The starting design was a 122-residue nanobody (VHH) modelled against endoribonuclease YbeY, with its CDR3 lying along strands of the target and its CDR2 resting against a helix. The structures and binding effects described here were all predicted by computation, and none is an experimental result.

Target sequence: MSFFIEKEVECNFNFDYEKVAEAVVSASLEHENFPYEAEVNLTLTDNEGIHAINKEYRQIDRPTDVLSFPMLSYETPGDFSFLSDENEDDFNPDTGEVMLGDIIISVDKVKEQAVEYGHSEKREFAFLITHSMLHLFGYDHMEADEAAVMEEHQRKILDALGITR

Starting nanobody sequence: QVQLQESGGGLVQAGDSLRLSCTTSGSTSRLRSVGWFRQAPGEEREFGASIITSLYIRYADSVKGRFTISRDNAKNTVYLQMNSLKAEDTAVYYCAATRSFIVSDEELFRYWGQGTQVTVSS

Backbone model:
Amino acid sequence: MSFFIEKEVECNFNFDYEKVAEAVVSASLEHENFPYEAEVNLTLTDNEGIHAINKEYRQIDRPTDVLSFPMLSYETPGDFSFLSDENEDDFNPDTGEVMLGDIIISVDKVKEQAVEYGHSEKREFAFLITHSMLHLFGYDHMEADEAAVMEEHQRKILDALGITR
Amino acid sequence: QVQLQESGGGLVQAGDSLRLSCTTSGSTSRLRSVGWFRQAPGEEREFGASIITSLYIRYADSVKGRFTISRDNAKNTVYLQMNSLKAEDTAVYYCAATRSFIVSDEELFRYWGQGTQVTVSS
């Protein structure tokens, strides 16, 4: 696994957020039984930075808490059977890893939502990464049944890490 | 396959302006970040500027206020407008790109041009 964190802003968390992020990404890959080594990129920015990306790439002119940009195209969420030696476009030619995608998080939203929801900042941060990882695996939450599936996966991943309310 | 081609380098006097262009070709539809790095003689390559969107731009402190990066997606071209040039701006300037939302981490820019020489006489 290659996991890269780029910090665009000061991250004034009182926990080891880099280790938490790596642990969540690893636990998400294990939970899904991902069949290859993966590359994942995390960018930590603020409301202004995520707003600019949300506006250009989603045509939504406001900040959000997280953006997920999957590199893979799934027929079925969590079904990786389409990955093979014959589909080299999904693999990093230098490392042989599957390029899973990008996660972009607003540190401002983590802090705001931790207060709003009555969570620790650690719990909120881990939740947003878990949520985004499931999007990178092709899950969505546009429909009620899809949302229920996604929420169950999120709960299992966070429970495996011992990250609770 | 992505190819990057820089142009616009040359020899100028201190205080002059110069505009670099980077044209991208090949499978360019998902180039999320494009930037400029530079390497002075005998030094490590260093970050100069990068652009993800017209509202998400980063500059190195050494060039902030003097350099302006812009992107024309219709032409697959990124520009670096360099104003108030100094002798210490003398370097080979490299265009770099990635399919990820990477701002400045050189290791994560996967596609590189061959570089263009900028020389500023004092």

Residues are numbered sequentially along each chain, without an antibody numbering scheme. In CDR3, the backbone of V103, S104 and D105 hydrogen-bonded to target strand residue E6, while F101 sat among target I53, Y57, F69, D102 and I104. In CDR2, T53 and Y56 lay against the target helix that includes G49 through Y57, and binder R58 formed a salt bridge with target E8. From CDR1, R30 reached target P70 and M71, and R32 met target Y57.

Round 1 tested F101K. The binder's phenylalanine had rested in a largely nonpolar patch between helix and strands, with its backbone hydrogen-bonded to target T43 and D102. The replacement was strongly disfavored by the calculation relative to the start. No reliable binding pose emerged, plausibly because lysine removed the aromatic surface and brought a charge among hydrophobic side chains.

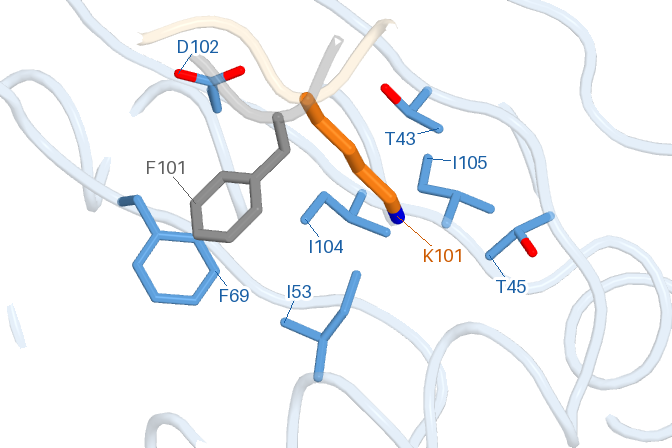
F101K overlaid on the earlier design's pose, with the old side chain in gray, the new one in orange, and target residues including I53, F69, D102 and I104 in blue. In every panel, a dashed line is a polar contact in that particular model; the description keeps to bonds found in a majority of the models.

In round 2, F101L put leucine in place of the same ring, which had contacted target Y57 and F69 among others. This variant was inferior to the start by the score, and its placement was uncertain. Leucine is nonpolar but smaller and not flat, so the site may have needed the shape of a ring as well as hydrophobicity.

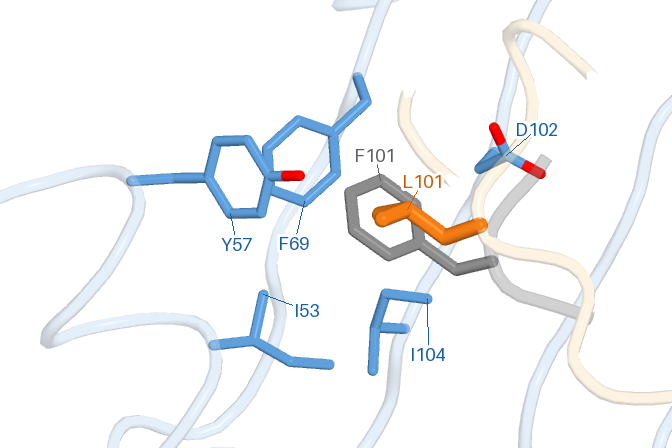
F101L beside target I53, Y57, F69, D102 and I104.

Round 3 introduced T53N in CDR2, where threonine had lain against target helix residues E56 and Y57. The change was expected to reduce affinity sharply. The complex could not be modelled with confidence, although one possibility is that the more polar amide fitted the helix surface less well than compact, branched threonine.

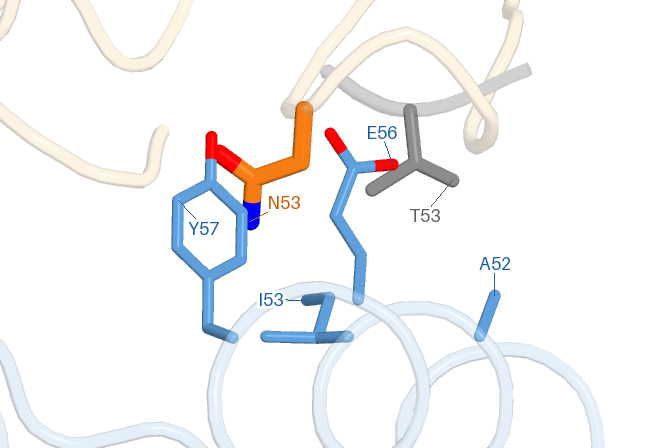
T53N overlaid on the earlier design's pose, near target A52, I53, E56 and Y57.

Round 4 combined F101L+V103I. Binder F101 had occupied the nonpolar patch, and V103 had touched target E6 and E8 while bonding to E6 through its backbone. The calculation disfavored the pair and gave no dependable pose. The result resembled that of F101L alone, suggesting that a larger side chain at binder position 103 did not make up for the missing ring.

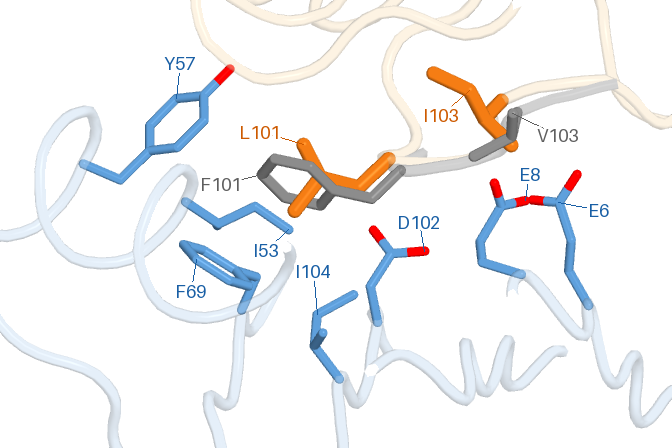
F101L+V103I with target E6, E8, I53, Y57 and F69.

In round 5, S104R replaced a binder serine that had hydrogen-bonded to target E6 through both its backbone and its side chain. The variant was superior by the score and became the running best. Arginine retained the backbone bond, whereas the side-chain bond and the packing of binder V103 against target E6 disappeared. These contacts did not explain the gain, but a positive charge near target E6 and E8 may have supplied electrostatic attraction.

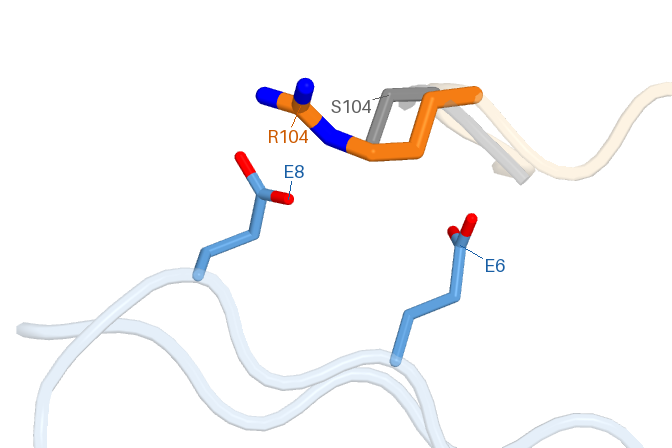
S104R beside target E6 and E8.

Round 6 reversed that charge with R104E, at a residue whose backbone had bonded to target E6. Compared with the running best, a large reduction in affinity was expected. No trustworthy pose remained. Repulsion from target E6 and E8 would fit the order seen at this binder position, with arginine ahead of serine and glutamate far behind arginine.

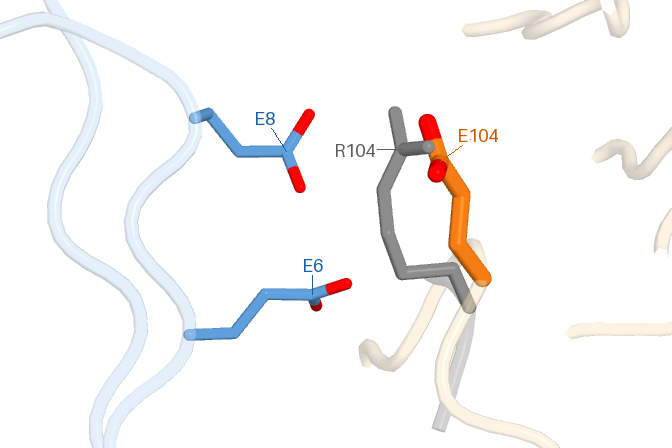
R104E beside target E6 and E8.

Round 7 applied S100V to the running best, in which the serine only grazed target N41, M71 and D102. The calculation disfavored it. Valine packed against target N41 and D102, and binder R99 gained contact with target M71, but binder I102 lost its contact with target N41 and binder D105 its backbone bond to target E6. A branched, nonpolar group beside these polar residues may have shifted the loop.

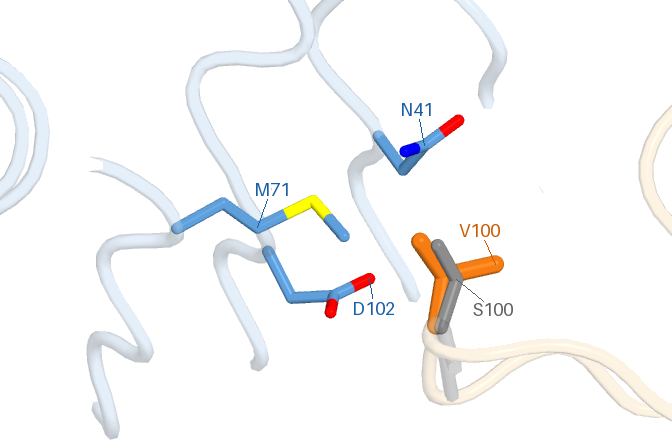
S100V with target N41, M71 and D102.

The replacement in round 8 was I52Y, at a CDR2 residue that had made only marginal contact with target E56 and Y57. By the score, the variant was far inferior to the running best, and it could not be placed reliably. The bulky ring may have crowded the helix or altered the shape of CDR2.

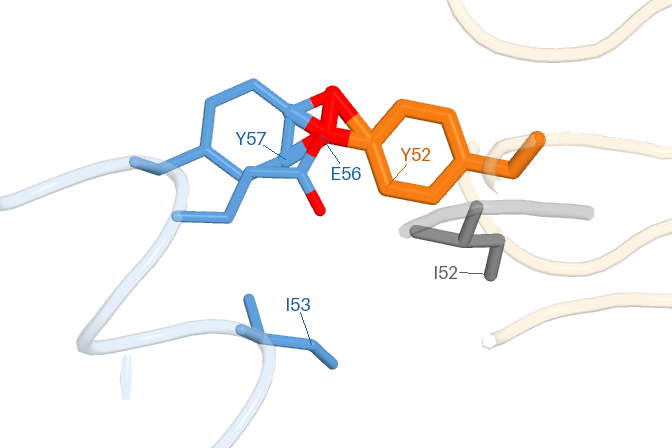
I52Y near target I53, E56 and Y57.

Round 9 exchanged the same lightly contacting isoleucine for lysine, I52K. This was strongly disfavored by the calculation, again without a well-defined complex. Because an aromatic and a charged residue both fared poorly, the isoleucine may have mattered more for supporting the binder's own loop than for touching the target.

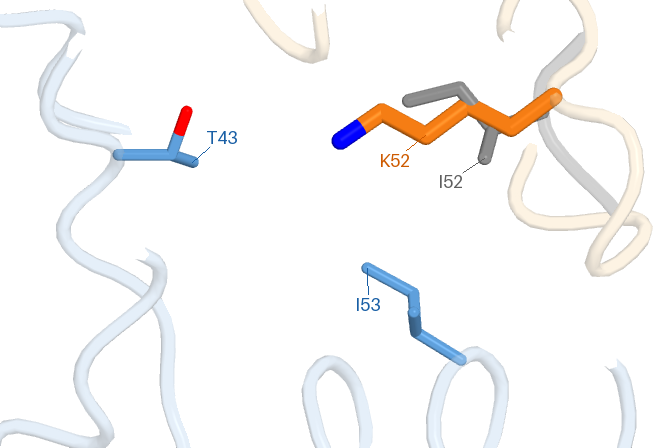
I52K overlaid on the earlier design's pose, with target T43 and I53.

Round 10 tested S100A+I102T. Binder S100 had brushed target N41, M71 and D102, and binder I102 had packed against target E6 and N41. Together the replacements were expected to reduce affinity. Alanine made only faint contact, and threonine traded the isoleucine's packing for a hydrogen bond to target E6. Binder R99, L108 and R110 gained contacts with target M71, N41 and E39, respectively. Loss of the serine hydroxyl or of nonpolar packing may have outweighed these additions, but the two effects could not be separated.

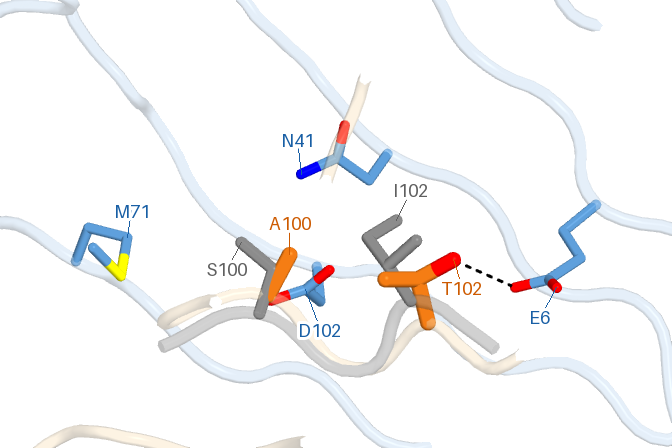
S100A+I102T with target E6, N41, M71 and D102.

In round 11, V103A shortened a binder residue that had touched target E8 and made a backbone bond to target E6. The score was essentially unchanged, and the running best was retained. Alanine kept the backbone bond but lost the E8 contact. Elsewhere, binder Y56 lost its hydrogen bond to target T45 and binder I102 its packing against target N41, while binder R110 gained a salt bridge to target E39. Position 103 appeared to contribute mainly through its backbone.

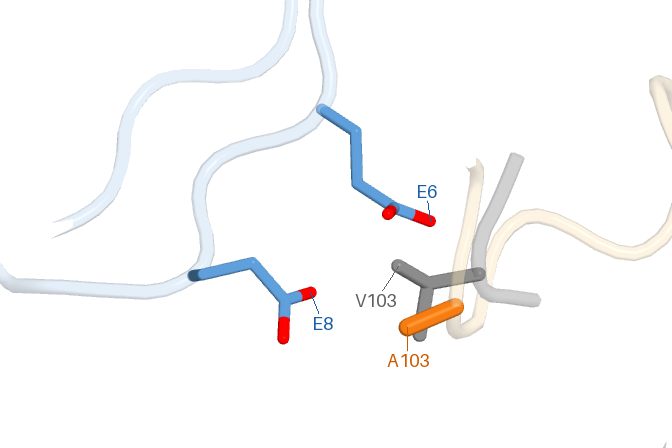
V103A beside target E6 and E8.

Round 12 introduced T53I at the binder threonine resting on target E56 and Y57. The result was far inferior by the score, with no convincing pose. Isoleucine preserves threonine's branching but is larger and lacks the hydroxyl, so branching alone seemed insufficient at this position.

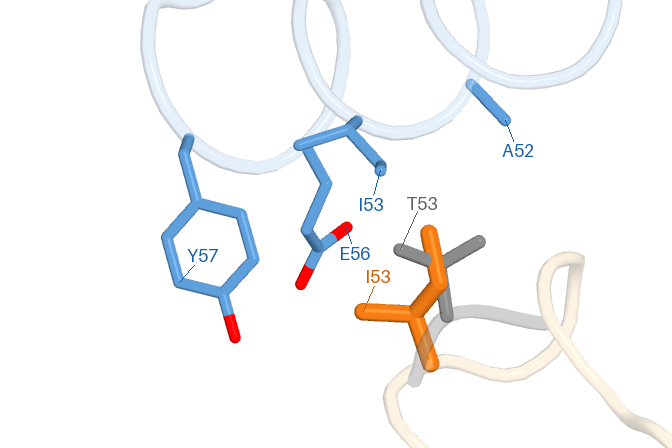
T53I against target A52, I53, E56 and Y57.

Round 13 paired I52N+T53R, changing both the binder residue that skimmed target E56 and Y57 and the neighbor that packed against them. The calculation strongly disfavored the combination and left its placement unresolved. Any attraction between arginine and target E56 was apparently not enough. Neither replacement could be blamed individually, although both positions had been sensitive to single changes.

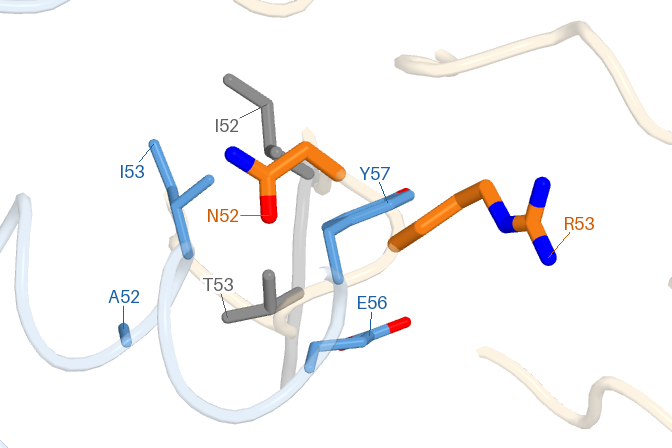
I52N+T53R overlaid on the earlier design's pose, near target A52, I53, E56 and Y57.

In round 14, D105N converted a binder aspartate, whose backbone had bonded to target E6, into its neutral amide. The replacement was expected to enhance affinity and joined S104R in the running best. The backbone bond persisted, binder S100 gained a hydrogen bond to target D102, and binder L108 came into contact with target N41. Removing a negative charge near target E6 probably eased repulsion with little change in side-chain shape.

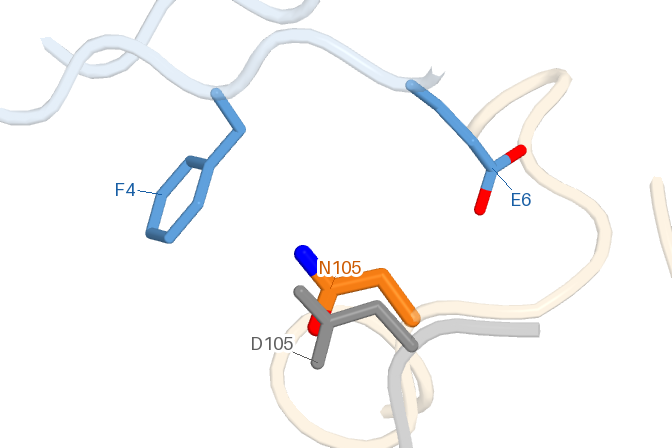
D105N beside target F4 and E6.

Round 15 tested S54N+F101S. Binder S54 had scarcely reached target E56, whereas F101 had filled the nonpolar patch and made a backbone bond to target D102. The variant was far inferior to the new running best by the score, and no secure pose was found. Loss of the ring was the likelier cause in view of rounds 1 and 2, though S54N was not tested alone.

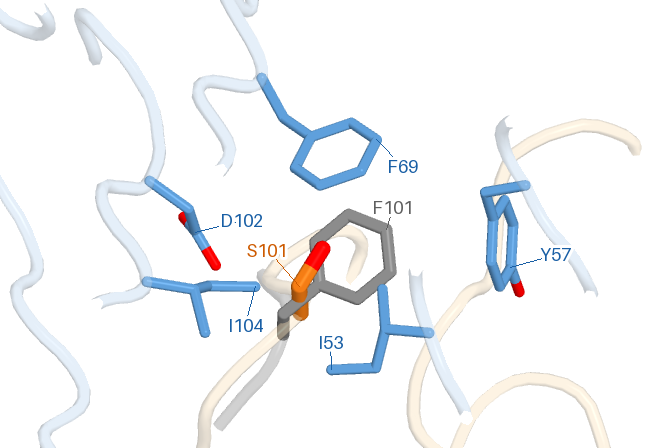
F101S overlaid on the earlier design's pose, among target I53, Y57, F69, D102 and I104.

Round 16 introduced N105V, where the binder's asparagine had engaged target E6 through its backbone. The calculation showed no clear preference, so asparagine stayed. Valine kept the bond and added packing against target E6, while binder V103 lost contact with target E8. The similar standing of two dissimilar neutral residues suggested that the absence of negative charge mattered most here.

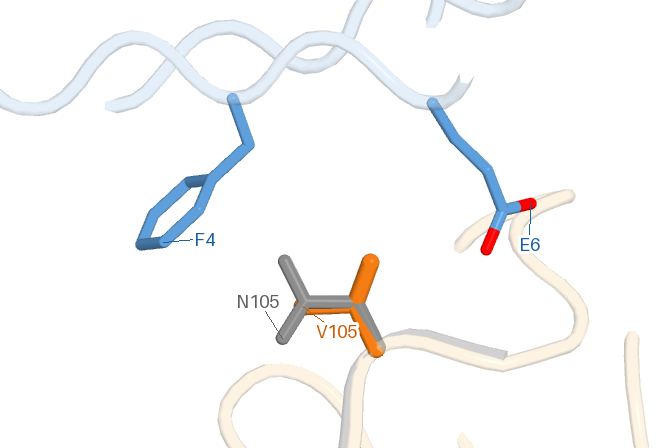
N105V beside target F4 and E6.

Round 17 combined L55Q+E106L. Binder L55 had lightly touched target A52, and binder E106 had made no consistent target contact. The pair was favored by the calculation and was carried forward. Glutamine still only grazed target A52, and leucine found no steady partner, so these contacts did not account for the improvement. Removing another acidic residue, or making a peripheral position polar, may have helped, but neither replacement was isolated.

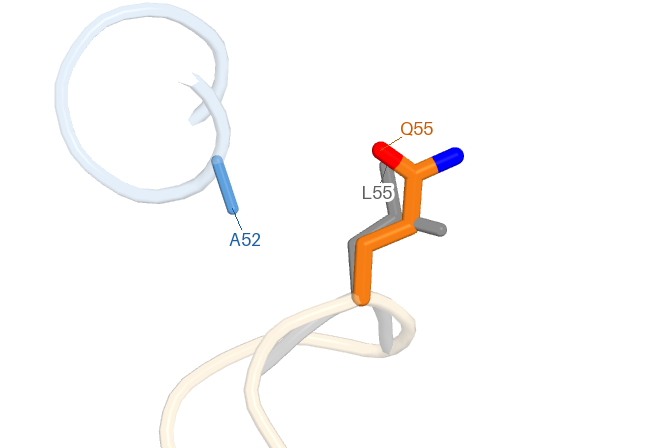
L55Q near target A52.

The best design overall was L55Q+S104R+D105N+E106L, which was far superior to the start by the score and had a confidently predicted interface. In that model, binder R104 joined R58 in forming salt bridges with target E8, binder R110 paired with target E39, and binder R99 hydrogen-bonded to the backbone of target D89.

Final nanobody sequence: QVQLQESGGGLVQAGDSLRLSCTTSGSTSRLRSVGWFRQAPGEEREFGASIITSQYIRYADSVKGRFTISRDNAKNTVYLQMNSLKAEDTAVYYCAATRSFIVRNLELFRYWGQGTQVTVSS

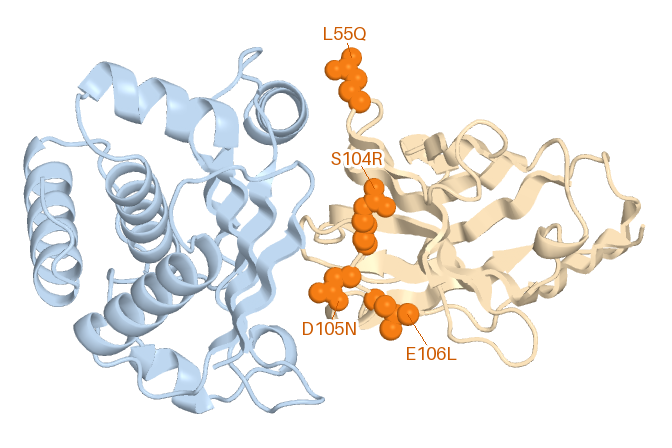
The whole final complex, with the target in pale blue, the binder in pale orange and the side chains that differ from the start as orange spheres.

Taken together, the predictions favored a binder with phenylalanine at position 101 to fill the patch around target I53, Y57, F69 and I104. Against the target helix they favored keeping binder I52 and the small, hydroxyl-bearing T53, since every variant altering either fared much worse. Serine was preferred at binder position 100, where it could hydrogen-bond to target N41 and D102. Binder R32, Y56, R58, R99, I102, L108 and R110 also contributed contacts, but were not varied individually.

Binder positions 103 to 105 held target E6 through their backbone and allowed more freedom: valine or alanine at 103, preferably a positive arginine at 104, and a neutral asparagine or valine at 105. The predictions argued against losing the ring at binder position 101, disturbing 52 and 53, making 100 nonpolar, or placing acidic side chains near target E6 and E8.